# Editing an antibody against an Enterococcus leucine-rich repeat protein

The starting design is an antibody Fv, made of heavy (HC) and light (LC) variable domains. It sits across two helices and a strand of its target, an Enterococcus leucine-rich repeat domain-containing protein (possibly just one domain of it).

Target: MNTELENILTSEIDPLVSTFITRVVEPENQTAIQIKDRNLERCLKEHFGLSENEPITDKHMESLIVLDVSNQEIADLSGMEHAKNIENFRFNNNRVSDLSPLGELPNIKIIGADSNQISSLETLKDCPFT

Starting design: VH: QVQLQHSGGGLEQPGGSLRISCAASGFTIENYKMSWVRQAPGKGLQWVSTIWILIDRIHYADSVRGRFTVSRDTSKNMVYLQMNSLRVEDTALYYCVKDNYEDDFWGQGTLVTVSS VL: DIQMTQSPATLSVSPGETVTLSCRASQSVNSFLAWYRHKAGQAPMILVSGFLTRQSGAPARFSGSGYGTEFTLTITSLQSEDFAVYYCLQTRLPLNTFGQGTKVEVK

Folding the sequences together gives this model.
Amino acid sequence: MNTELENILTSEIDPLVSTFITRVVEPENQTAIQIKDRNLERCLKEHFGLSENEPITDKHMESLIVLDVSNQEIADLSGMEHAKNIENFRFNNNRVSDLSPLGELPNIKIIGADSNQISSLETLKDCPFT
Amino acid sequence: QVQLQHSGGGLEQPGGSLRISCAASGFTIENYKMSWVRQAPGKGLQWVSTIWILIDRIHYADSVRGRFTVSRDTSKNMVYLQMNSLRVEDTALYYCVKDNYEDDFWGQGTLVTVSS
Amino acid sequence: DIQMTQSPATLSVSPGETVTLSCRASQSVNSFLAWYRHKAGQAPMILVSGFLTRQSGAPARFSGSGYGTEFTLTITSLQSEDFAVYYCLQTRLPLNTFGQGTKVEVK
Repeated sequence: MNTELENILTSEIDPLVSTFITRVVEPENQTAIQIKDRNLERCLKEHFGLSENEPITDKHMESLIVLDVSNQEIADLSGMEHAKNIENFRFNNNRVSDLSPLGELPNIKIIGADSNQISSLETLKDCPFT
Repeated sequence: QVQLQHSGGGLEQPGGSLRISCAASGFTIENYKMSWVRQAPGKGLQWVSTIWILIDRIHYADSVRGRFTVSRDTSKNMVYLQMNSLRVEDTALYYCVKDNYEDDFWGQGTLVTVSS
Repeated sequence: DIQMTQSPATLSVSPGETVTLSCRASQSVNSFLAWYRHKAGQAPMILVSGFLTRQSGAPARFSGSGYGTEFTLTITSLQSEDFAVYYCLQTRLPLNTFGQGTKVEVK
């Protein structure tokens, strides 16, 4: 517990405030998500403000609404299947060939996939393209 | 309808403390980033802090780090900014912002004045 | 620590003119760039957001373009309400950062 939280817990805090702080700041259960492509992992950690040692979790991926990882030498979108709420996803000018991680994403509105190595769009037939 | 209701602004002395609040309605803050943005008199807009509630990540501008603390109460749908060790340059109109990349919403702002 | 630099600082123009405002980022922000109009006494109004899409409620005379480090906002046929301060905002890296603003004033 950092010094700021420690000071809050040891100060003369109203019991209701102390209860609220405990409930609000308690860690939520989170599952680490493996992002196999190192360039995609780097982009995601930058987007979330994570250090290299901090894991990307299912909550991080769930929080994504808009993501642009164009021009990043990405080949593998594995892990993006956890971005359940993503609406706009651009990965133009990469080396992606397999779109299966995107196939079950219910909220996709815009995909930017130009200049990749994609041979079939069957996975995305219900999604709008840019 | 989305609404952001501000409270807690006012006048303080340098070195003092003040807490400002933002009550949200029409959406659940837990699902969004909530931010504080300020504008000092005669100055441009400055992003002060952001809380990305779902992933429990908090970021501060360098000018306020260590002095300001953002917090939330999701059961009351409220966001707070605790401002300690206030300086004259913290005088500004403070906006609470629902930050959703493609679509944001700004409260009307609350004035914080720091002067001796 | 992405710095956003806007130019020009001030632009004096007549109603009905077309203007282009510039924003430069110190490092790539991809498409994570928004434009705001801020009139005195009002909350800032978002005009263009990520992917450079005009926002709902923003007049059609506003359009954004750019990618990476160089961005522009074009305002065709300036109206009286367009004499305001314009800000670019990067949203790629936390914490978001504004440019210093461009004041558009009547000649």

Numbering is sequential along each chain, and residues without an HC or LC label belong to the target. CDR-H2 lies against Phe48 and the Lys59–Ser63 helix, while CDR-H3 reaches Val66. CDR-L1 and CDR-L2 cover the Val66–Asp68 strand, and CDR-L3 meets the helix carrying Glu46.

Every structure and outcome here comes from computation, and no affinity has been measured. Each variant is compared with the template, the best design so far.

## 1. HC D56L + Y101N

HC Asp56 has no steady target contact, while HC Tyr101 packs on Val66. With both replaced, predicted binding is much weaker, and no reliable pose emerges. Asparagine may cover the greasy valine poorly, but either edit could be responsible.

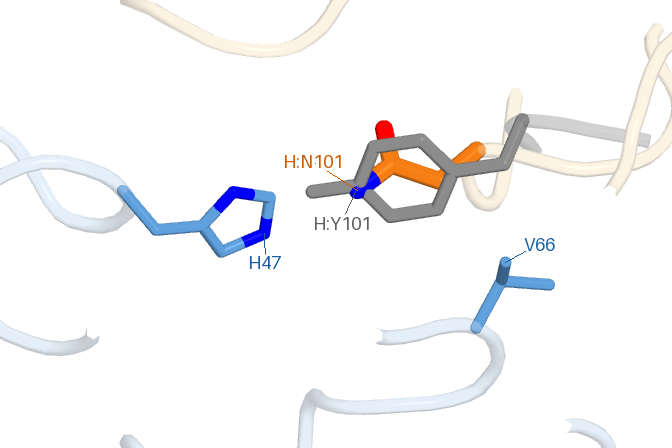
HC Y101N near His47 and Val66, with the old side chain in gray, the new one in orange and target residues in blue. Each close-up shows one of several predicted models, with close polar atoms joined by dashes; the description keeps to bonds found in a majority of the models.

## 2. HC I55S + LC F32H

HC Ile55 rests on Lys59 and His60, and LC Phe32 lies against His47, Val66, Leu67 and Asp68. The variant is a far poorer predicted binder, with an uncertain placement. Both edits swap hydrophobic surface for something more polar, a plausible cost that cannot be assigned to just one.

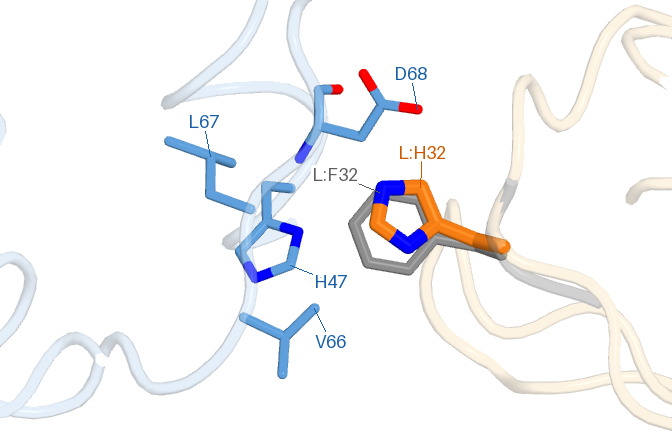
LC F32H overlaid on the template's pose, with His47, Val66, Leu67 and Asp68.

## 3. LC N30L

LC Asn30 packs on Asp68 and hydrogen-bonds to its backbone. Predicted affinity is about the same with leucine, and the template stays. LC Leu30 only grazes Asp68, and the framework residue LC Tyr67 also loses its bond to that aspartate. Those bonds seem dispensable, perhaps because water can replace them.

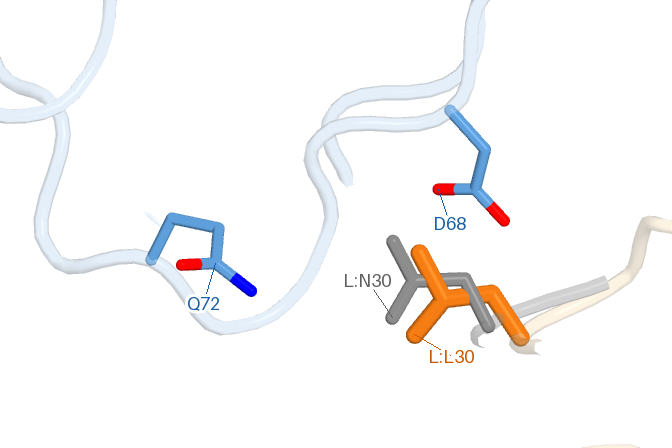
LC N30L beside Asp68 and Gln72.

## 4. HC R57P

HC Arg57 forms a salt bridge with Glu54. Proline is predicted to be very harmful, leaving no dependable pose. It removes the charge and also constrains the backbone, which could distort CDR-H2.

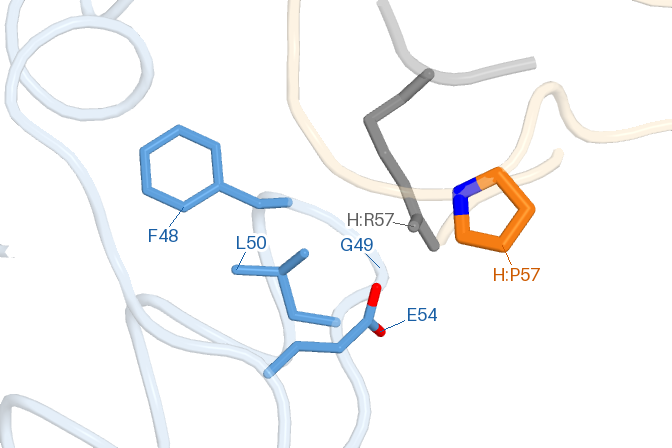
HC R57P overlaid on the template's pose, near Phe48, Gly49, Leu50 and Glu54.

## 5. HC I55Y

This edit puts an aromatic ring where HC Ile55 meets Lys59 and His60. The modelled interaction gets much weaker, and the antibody's position becomes unclear. Tyrosine may be too long for a spot that suits a compact, branched side chain.

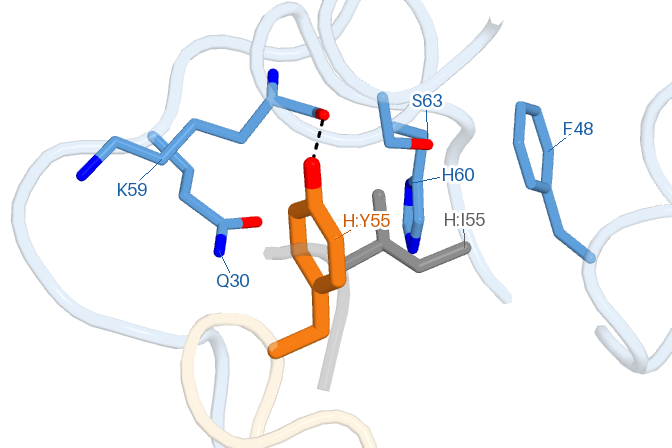
HC I55Y among Phe48, Lys59, His60 and Ser63.

## 6. LC R92G

LC Arg92 makes a salt bridge with Glu46 but also lies near the like-charged Arg42. Removing its side chain is predicted to be harmless, with no gain either. LC Gly92 holds no steady contact, and HC Glu102 slips off Val66. The arginine's attraction and repulsion may roughly cancel.

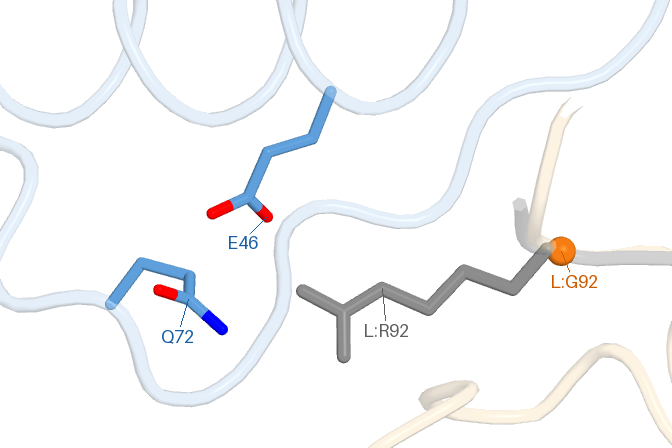
LC R92G with Glu46 and Gln72.

## 7. HC Y101F + LC F51L

HC Tyr101 touches Val66, while LC Phe51 packs on Val66, Asn88 and Arg90. Predicted binding hardly changes, so neither edit is kept. HC Phe101 covers Ile65 as well as Val66, and LC Leu51 adds Asp68 to the old contacts. Meanwhile, LC Asn30 and LC Tyr67 let go of Asp68. Both new side chains are hydrophobic, which probably preserves what this patch needs.

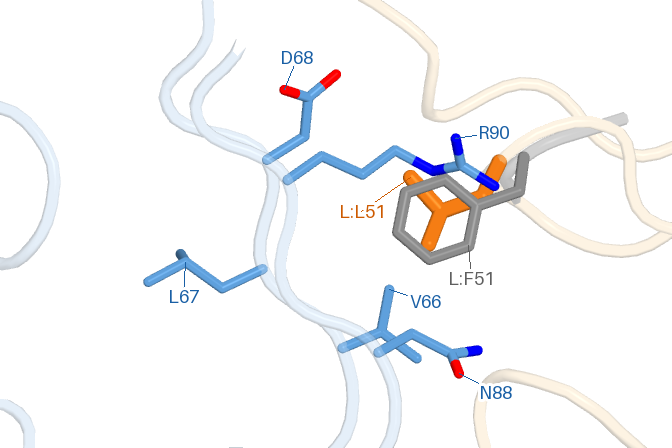
LC F51L against Val66, Asp68, Asn88 and Arg90.

## 8. HC N100R + LC R92T

HC Asn100 has no regular partner on the target, and LC Arg92 sits between Glu46 and Arg42. Predicted affinity stays level, leaving the template in place. HC Arg100 gains a salt bridge to Glu87, while LC Thr92 gives up the one to Glu46 and just brushes His47. The changes may offset each other, or both may matter little.

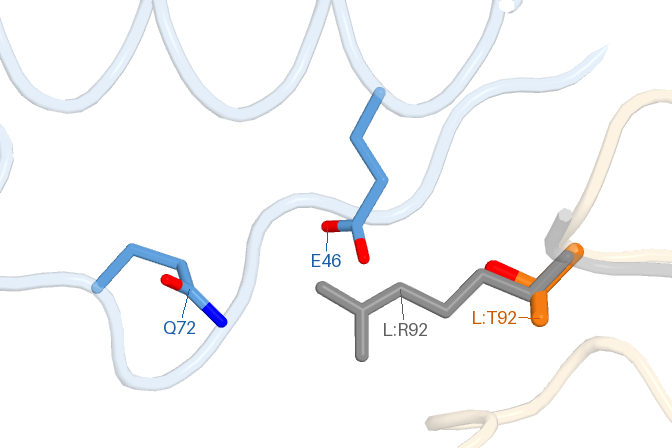
LC R92T near Glu46 and Gln72.

## 9. HC R57F

Phenylalanine replaces HC Arg57, the salt-bridge partner of Glu54. Predicted binding is weaker, and the pose is too uncertain to read contacts from. The lost charge or an awkward fit for the rigid ring could explain it.

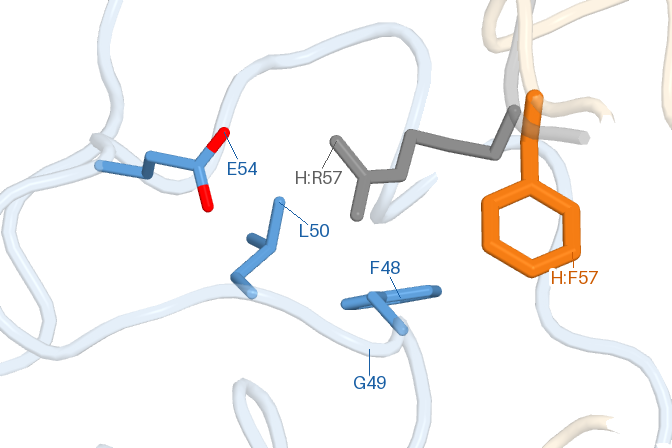
HC R57F with Phe48, Gly49, Leu50 and Glu54.

## 10. LC S31K + F51D

LC Ser31 hydrogen-bonds to Asp68 through both side chain and backbone, and LC Phe51 covers Val66, Asn88 and Arg90. Predicted affinity is far lower, with no trustworthy pose. The new charges look complementary to Asp68 and Arg90, but lysine may crowd the serine's site, and aspartate is a poor partner for valine. Their effects cannot be separated.

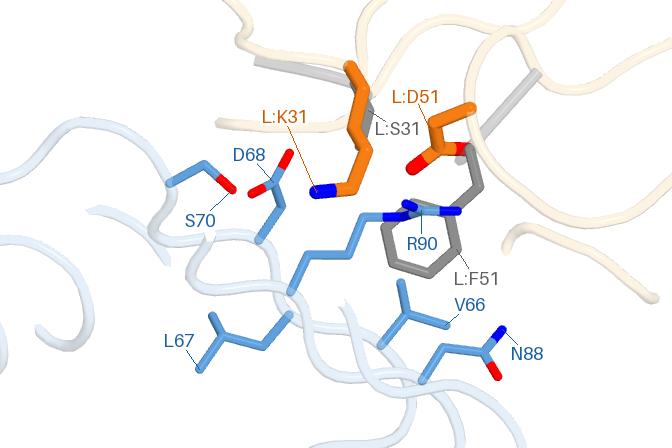
LC S31K + F51D overlaid on the template's pose, near Val66, Asp68, Asn88 and Arg90.

## 11. HC R57Y

Tyrosine offers a ring and a hydroxyl where HC Arg57 pairs with Glu54. The result is a much poorer predicted binder that lacks a well-defined pose. As with phenylalanine, shape or lost charge may be the problem, and the hydroxyl offers no rescue.

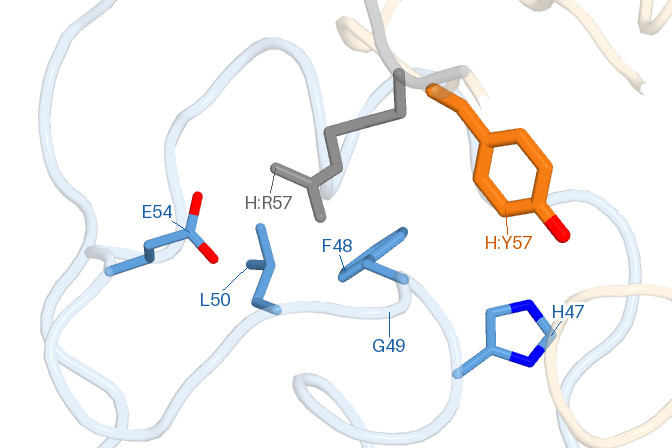
HC R57Y overlaid on the template's pose, with His47, Phe48, Gly49, Leu50 and Glu54.

## 12. LC R92W

Tryptophan takes the place of LC Arg92, which is attracted to Glu46 and close to Arg42. Predicted binding is much stronger, and this variant becomes the template.

LC Trp92 packs on Cys43, Glu46, His47 and Leu67. It hydrogen-bonds to Glu46 and, through its backbone, to His47. The pose shifts, and LC Ser31 loses its backbone bond to Asp68. Glycine and threonine also removed the charge without a gain, so the benefit likely comes from the broad indole ring, which can cover the helix while donating a hydrogen bond.

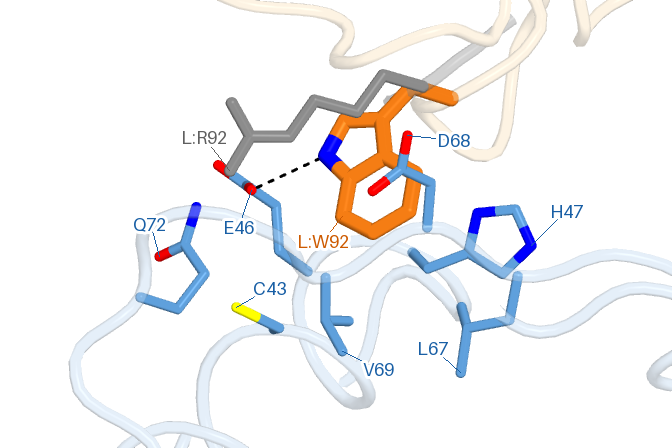
LC R92W among Cys43, Glu46, His47 and Leu67.

## 13. LC F32Y

LC Phe32 contacts His47 and the Val66–Asp68 strand. Adding a hydroxyl is predicted to be helpful, and the edit joins LC R92W in the template.

LC Tyr32 still packs on His47 and Asp68 and now hydrogen-bonds to the Asp68 backbone. It leaves Val66 and Leu67, and LC Trp92 also loses Leu67. Satisfying a backbone group at the strand's edge probably outweighs the lost packing.

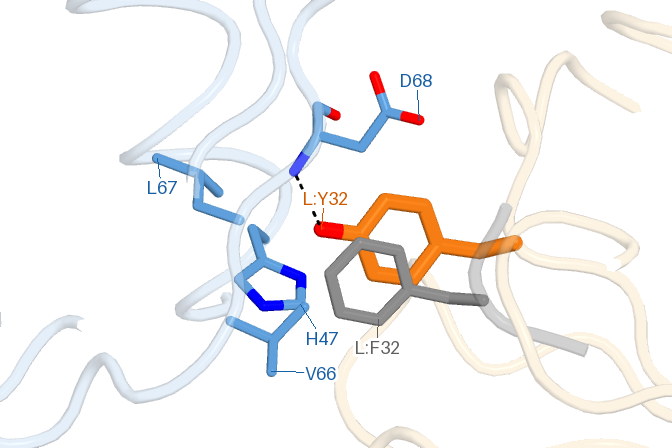
LC F32Y beside His47, Val66, Leu67 and Asp68.

## 14. HC E102Y + LC N30L

In the current template, HC Glu102 hydrogen-bonds to Asn88, and LC Asn30 to Gln72. The modelled interaction gets stronger, so both edits are carried forward.

HC Tyr102 packs on Ile65 and Val66, LC Leu30 rests on Gln72, and LC Pro94 gains contact with Phe48. An aromatic ring plausibly suits the hydrophobic pair better than a carboxylate does. LC N30L was neutral alone, but on an earlier template, so neither edit can claim the gain.

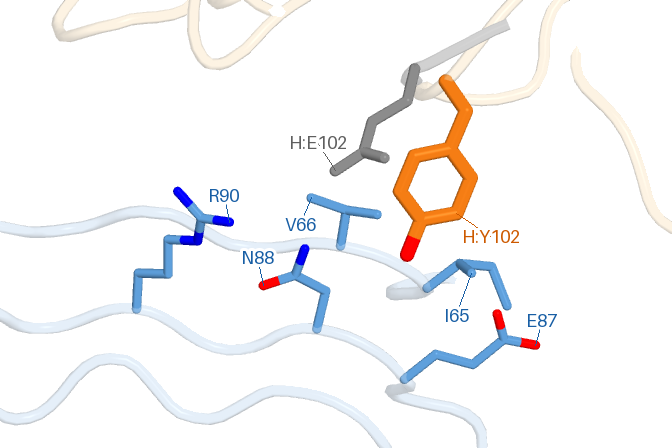
HC E102Y near Ile65, Val66 and Asn88.

## 15. HC R57T

HC Arg57 now bonds to the Gly49 backbone as well as pairing with Glu54. With threonine, predicted affinity is essentially unchanged, and the template keeps its arginine.

HC Thr57 makes no lasting target contact, so the salt bridge appears optional here. Proline and the aromatics may have suffered from their shapes, or the improved interface may now tolerate losing the arginine.

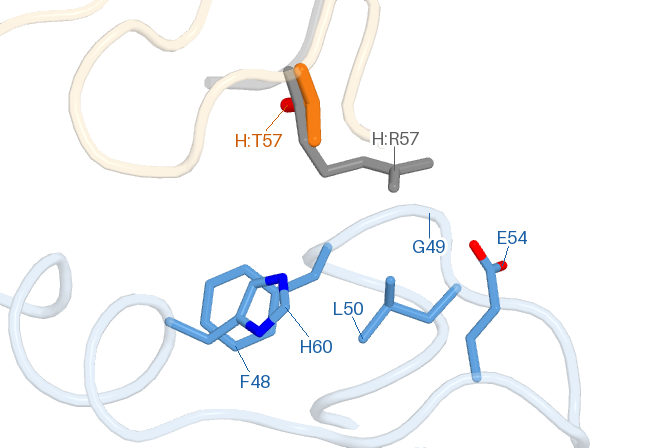
HC R57T with Phe48, Gly49, Glu54 and His60.

## What this target wants

The best design is variant 14, carrying HC E102Y and LC N30L + F32Y + R92W. It is a far better predicted binder than the start, with a confidently modelled interface.

Final design: VH: QVQLQHSGGGLEQPGGSLRISCAASGFTIENYKMSWVRQAPGKGLQWVSTIWILIDRIHYADSVRGRFTVSRDTSKNMVYLQMNSLRVEDTALYYCVKDNYYDDFWGQGTLVTVSS VL: DIQMTQSPATLSVSPGETVTLSCRASQSVLSYLAWYRHKAGQAPMILVSGFLTRQSGAPARFSGSGYGTEFTLTITSLQSEDFAVYYCLQTWLPLNTFGQGTKVEVK

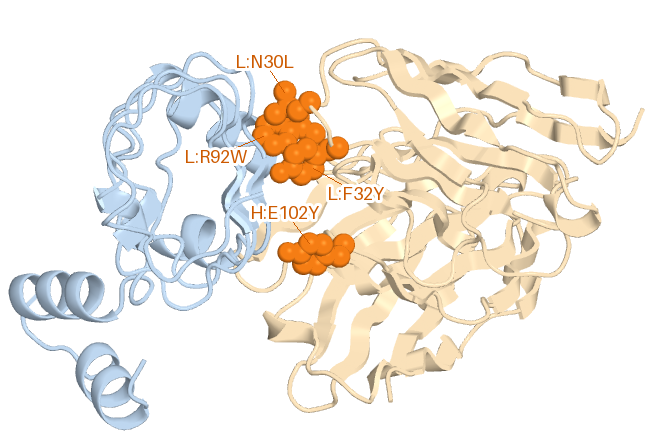
The final complex, with the target in pale blue, the binder in pale orange and side chains that differ from the start as orange spheres.

The predictions favor aromatic side chains that both pack and hydrogen-bond. Tryptophan at LC 92 covers Cys43, Glu46 and His47, while tyrosine at LC 32 reaches the Asp68 backbone. Ile65 and Val66 appear to want hydrophobic cover, supplied by tyrosines at HC 101 and 102, with LC Phe51 also on Val66. LC Ser31 provides a small polar partner for Asp68. In CDR-H2, compact HC Ile55 suits Phe48, Lys59 and His60, alongside the untested HC Trp52 and HC Leu54.

The predictions argue against tyrosine at HC 55 and, at least on the starting template, proline or aromatic rings at HC 57. Polar or charged replacements for the hydrophobic contacts also look risky, although they were only tested in paired edits. Salt bridges offer no clear advantage in these models, whereas each predicted gain includes an aromatic side chain making new contacts.